Interviewer: What kind of surface does the binder cover?

Designer: A mostly helical face of an IDEAL domain-containing protein from Bacillaceae, rich in aromatic and aliphatic side chains, with polar and charged ones around the edge. The minibinder has 66 residues and lays two helices across it.

Interviewer: The target sequence is MFETEVVIKGKHANYVDYLRNEKSANLFKRNMDVYLLAPFVGFYYNHKGEEDNSINTNTKIFADTVIREKLKLEFIYQTVMILHHEGSSKEKVKAAFDSSEHQVKENMEVFHSYTLGGIEKLYEKLVEESYDEEDYLNELFSFIQEFNNENTKEEIDILELARQ

The binder starts as DEEDFDKKLKIVEKALFLSIIIIHLSEILLSSPFSSYDKKVIEDLKDKSKKDFEEAKKLYKKLIKK

What are the answers based on?

Designer: Every structure and effect here is computed, with nothing measured by experiment. Each round is compared with the parent sequence, the best design up to that point.

Interviewer: We begin with L16I+I21L, in the binder's first helix.

Designer: L16 rests on the target's F75, and I21 on its L37, F40 and F147. The pair is predicted to impair binding. I16 only grazes T79, while L21 trades L37 for Y44. Shifting a side-chain branch may spoil the fit, though either swap could be responsible.

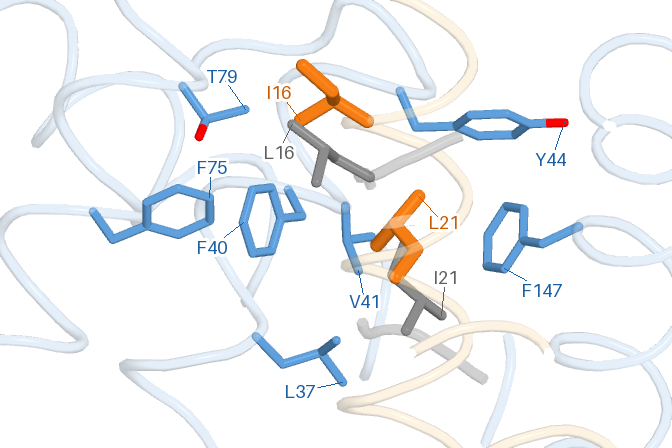
I21L and L16I near target L37, F40, Y44, F75, T79 and F147, with old side chains gray, new ones orange and target residues blue. Here and below, any dashes link polar atoms that lie close in one sampled model; a bond that most other predictions lack is treated as absent in the text.

Interviewer: What about S26F+Y37M?

Designer: S26, in the first helix, brushes the target's I144, and Y37, in the second, lies against its F141. Predicted affinity is far lower. The variant has no reliable placement on the target, so crowding by phenylalanine and loss of the tyrosine ring are both only guesses.

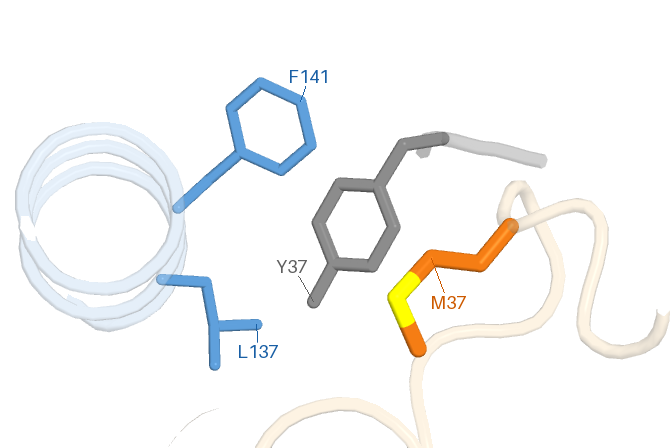
Y37M near target L137 and F141, with the variant laid onto the earlier design's pose.

Interviewer: And D38N?

Designer: D38, in the second helix, makes no lasting contact with the target. The variant scores level with the parent sequence. Asparagine makes none either, so the charge here probably matters little.

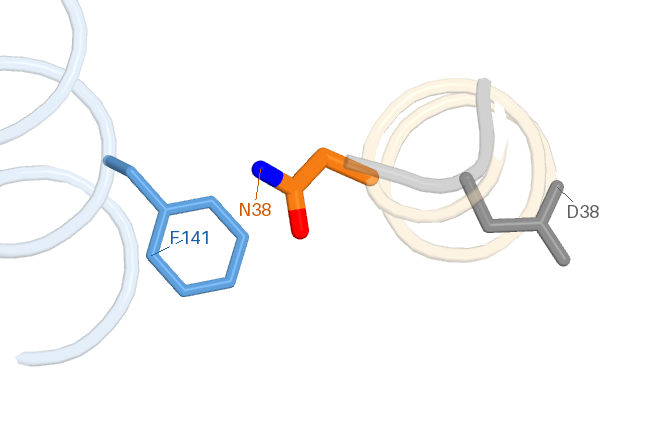
D38N with target F141.

Interviewer: K57Y is in the same helix.

Designer: K57 also lacks a steady partner. Predicted binding is essentially unchanged. Tyrosine reaches the target's F75, but an added contact evidently need not bring a gain.

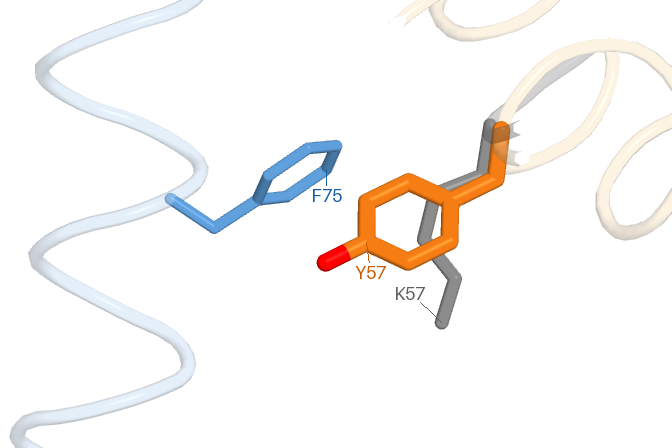
K57Y with target F75.

Interviewer: How does L18F+L59R fare?

Designer: L18, in the first helix, touches the target's Y44, F147, E150 and N151. L59, in the second, meets its L161 and A162. Together the swaps are predicted to destabilize the complex. Both keep their partners and F18 adds E154, but the binder's K14 loses its salt bridge to target E150. The ring may disturb that pairing, or arginine may suit its nonpolar neighbors poorly. The starting design remains the parent sequence.

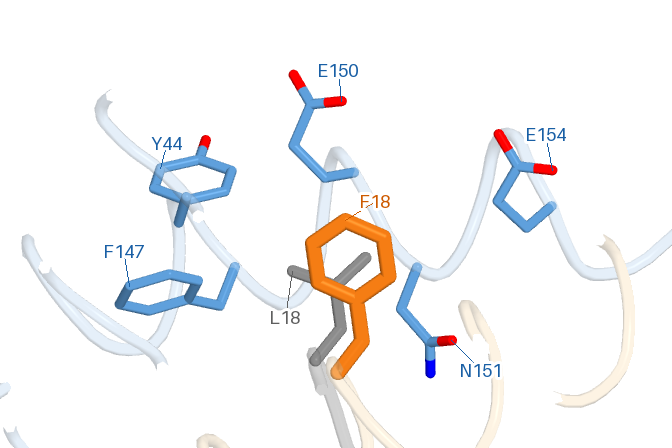
L18F among target Y44, F147, E150, N151 and E154.

Interviewer: What happens with D6G?

Designer: D6, early in the first helix, forms a salt bridge with the target's K92. The swap is predicted to be neutral. Glycine merely skims target S89, suggesting that this bridge at the edge contributes little.

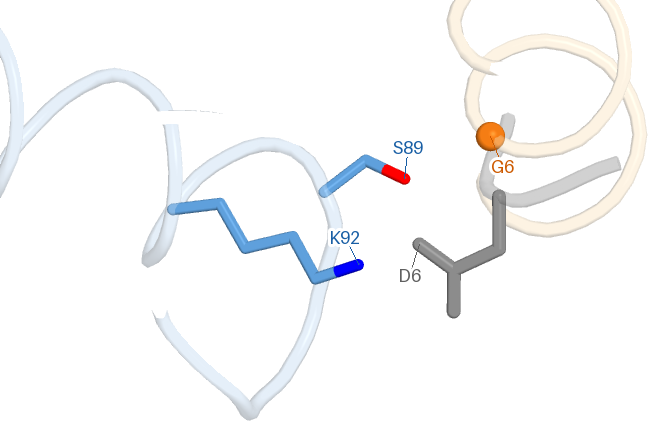
D6G near target S89 and K92.

Interviewer: Take S19N+S32K.

Designer: S19, in the first helix, is just within reach of the target's N151. S32, in the connecting loop, touches its L137. This pair is predicted to improve binding and is carried forward. N19 hydrogen-bonds to N151, while K32 keeps L137, adds L27 and hydrogen-bonds to the backbone of target N26. Longer side chains plausibly span gaps that serine cannot, but the credit belongs to the pair.

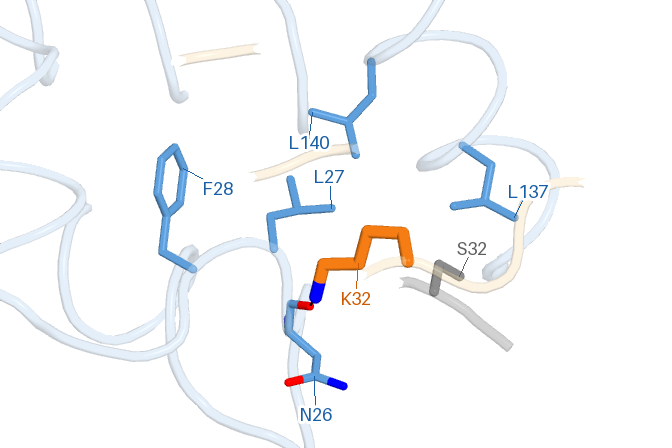
S32K with target N26, L27, F28, L137 and L140.

Interviewer: What does F17M do?

Designer: F17, in the middle of the first helix, sits against the target's F40, F43, Y44 and L83. Methionine scores above the parent sequence and is kept. It touches the same residues, so the contacts offer no clear explanation. A flexible chain may settle among those rings more comfortably than another rigid ring.

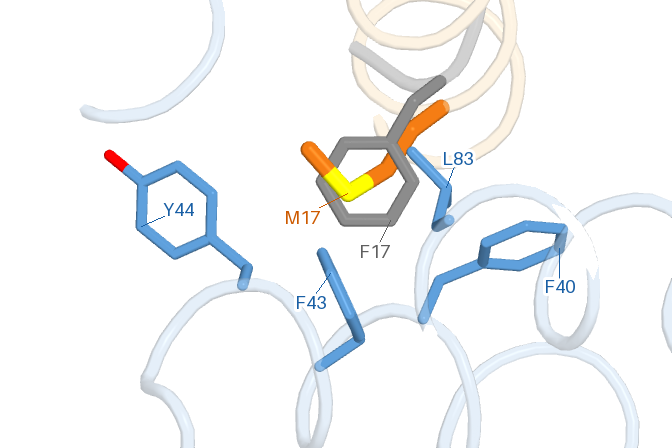
F17M among target F40, F43, Y44 and L83.

Interviewer: One helical turn along, there is I21Y.

Designer: I21 still nestles against the target's L37, F40 and F147. Tyrosine is predicted to destabilize the complex severely, and no dependable bound arrangement emerges. I infer a tight, nonpolar site with little room for a ring and hydroxyl. Sensitivity to shape would also fit the earlier round containing leucine here.

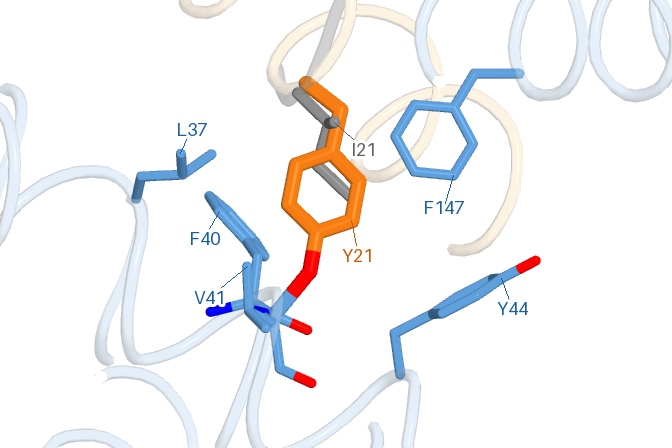
I21Y with target L37, F40, V41, Y44 and F147.

Interviewer: And F34P, in the loop?

Designer: In the parent sequence, F34 leans on the target's L137 and F141. Predicted affinity hardly moves. Proline has no persistent target contact, so the ring appears dispensable.

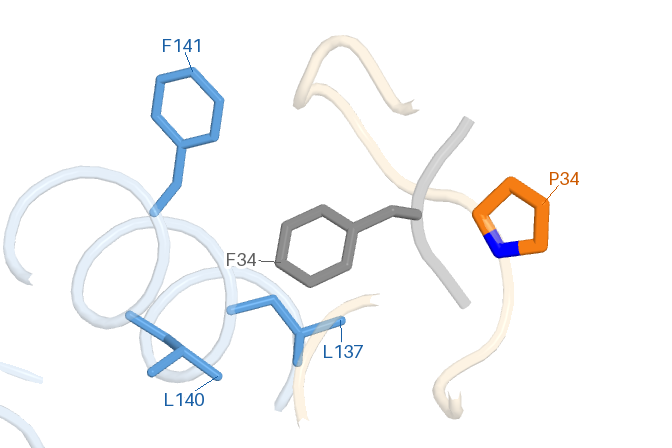
F34P near target L137, L140 and F141.

Interviewer: What about I20Y?

Designer: I20, in the first helix, contacts the target's F40 and F75. The swap is predicted to stabilize the complex, and it joins the parent sequence. Tyrosine keeps F40, leaves F75, reaches L36, K72 and I76, and hydrogen-bonds to the backbone of L36. The ring probably fills space that isoleucine leaves open.

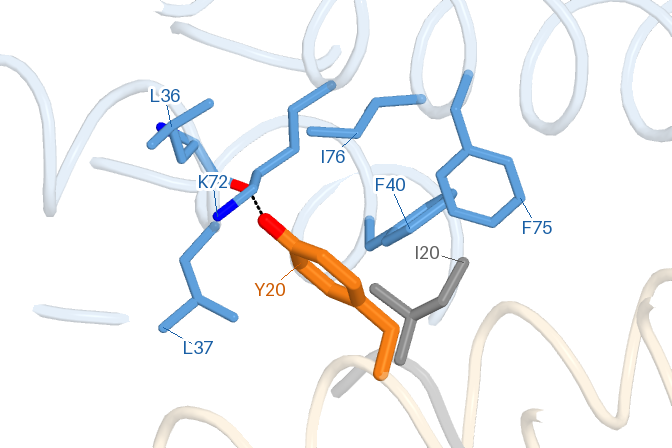
I20Y with target L36, L37, F40, K72, F75 and I76.

Interviewer: Then Y20F+L45I.

Designer: Y20 has the contacts just described, and L45, in the second helix, touches the target's I144 and N148. The variant scores about the same as the parent sequence, which stays. F20 lacks the hydrogen bond but lies against target L37, F40, K72, F75 and I76, while I45 retains only N148. This suggests the ring matters more than its hydroxyl, although the second swap and small shifts elsewhere blur the comparison.

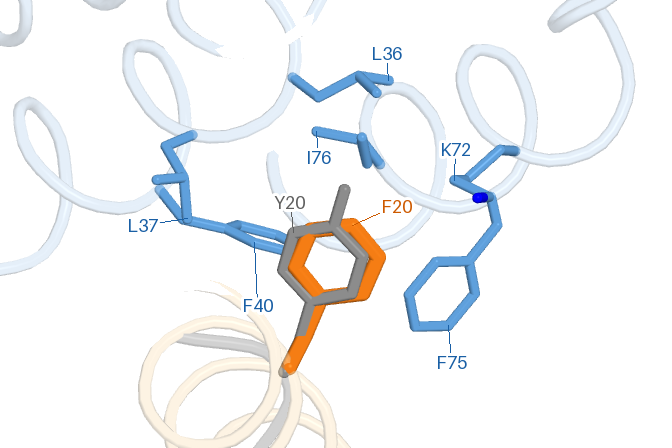
Y20F with target L36, L37, F40, K72, F75 and I76.

Interviewer: How about D6L+L29F?

Designer: D6 now hydrogen-bonds to the target's S89. L29, late in the first helix, meets its L137, L140, F141 and I144. No real change in binding is predicted. L6 exchanges the hydrogen bonds for contact with target V93, and F29 keeps the leucine's partners. Both sites may be tolerant, or the effects may cancel.

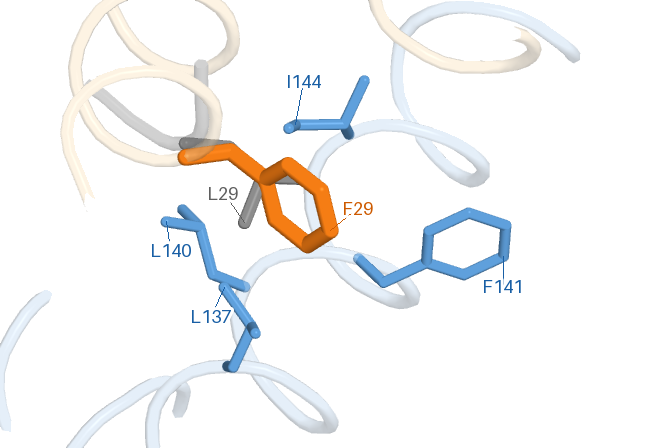
L29F among target L137, L140, F141 and I144.

Interviewer: What does L45K bring?

Designer: L45 lies against the target's I144 and N148. Predicted affinity holds steady. Lysine keeps only N148, as isoleucine does, so the contact with I144 seems expendable.

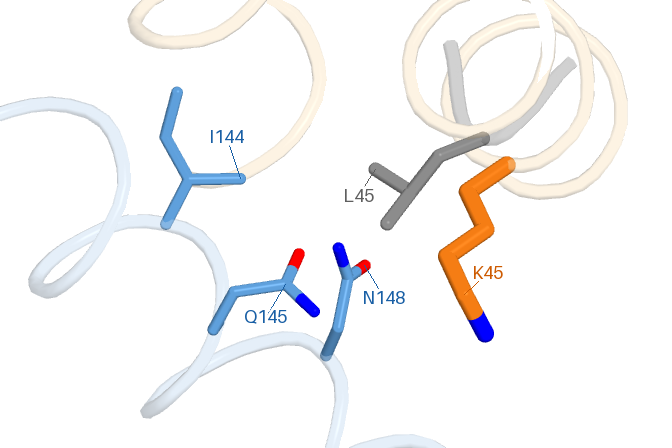
L45K near target I144, Q145 and N148.

Interviewer: And K32Q?

Designer: The loop's K32 touches target L137 and bonds to the backbone of N26. Glutamine scores on a par with it. It keeps L137 without the hydrogen bond, so neither that bond nor the positive charge looks essential. Whether position 19 or 32 drives the earlier gain stays open.

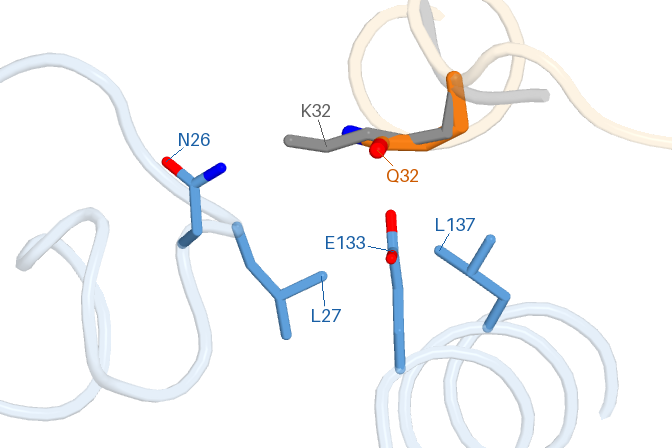
K32Q with target N26, L27, E133 and L137.

Interviewer: What about L29F by itself?

Designer: L29 covers the target's L137, L140, F141 and I144. The predicted effect is negligible. Phenylalanine covers the same patch, which apparently accepts extra bulk without rewarding it. That also argues against cancellation in D6L+L29F.

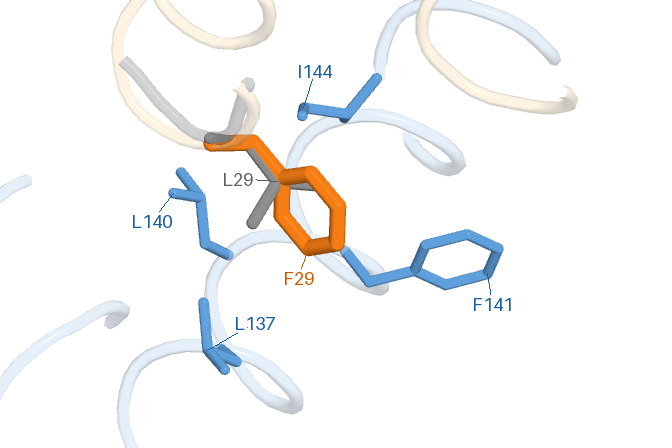
L29F alone, with target L137, L140, F141 and I144.

Interviewer: And F5L?

Designer: F5, near the start of the first helix, rests on the target's S89 and K90. The complex is predicted to be about as stable as before. Leucine keeps only S89, and this polar edge probably has little need of a ring.

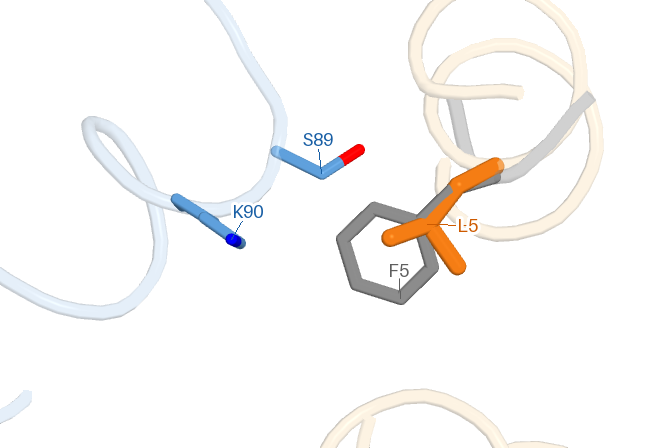
F5L near target S89 and K90.

Interviewer: Which design comes out best overall?

Designer: The one carrying F17M+S19N+I20Y+S32K. It scores far above the start, with a confidently predicted interface. Its sequence is DEEDFDKKLKIVEKALMLNYIIIHLSEILLSKPFSSYDKKVIEDLKDKSKKDFEEAKKLYKKLIKK

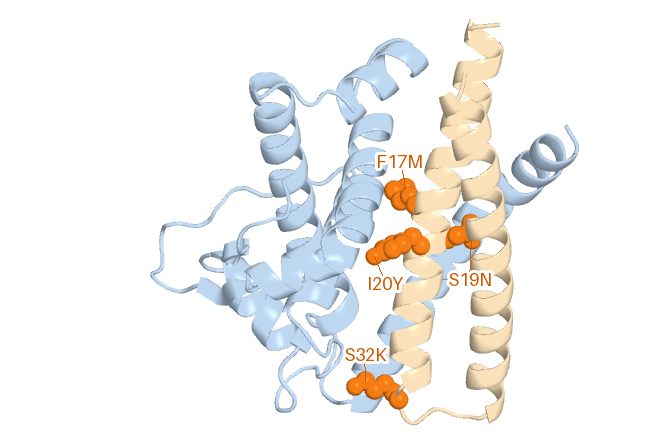
The whole final complex, with the target pale blue, the binder pale orange and side chains that differ from the start as orange spheres.

Interviewer: So what does this target want from a binder?

Designer: The predictions favor a first helix with well-fitted nonpolar side chains. That means flexible methionine at 17 against target F40, F43 and Y44, an aromatic ring at 20 toward K72 and I76, and compact isoleucine at 21 against L37, F40 and F147. The binder's L25 and I28, never varied, extend that surface toward target L140, and position 29 takes leucine or phenylalanine.

Around this core, they favor asparagine at 19, facing target N151, together with a long polar side chain at 32. Binder positions 5, 6, 34, 38, 45 and 57 tolerate the swaps tried. The predictions argue most strongly against tyrosine at 21 and S26F+Y37M, and also against L16I+I21L and L18F+L59R, without showing which member of each pair is at fault.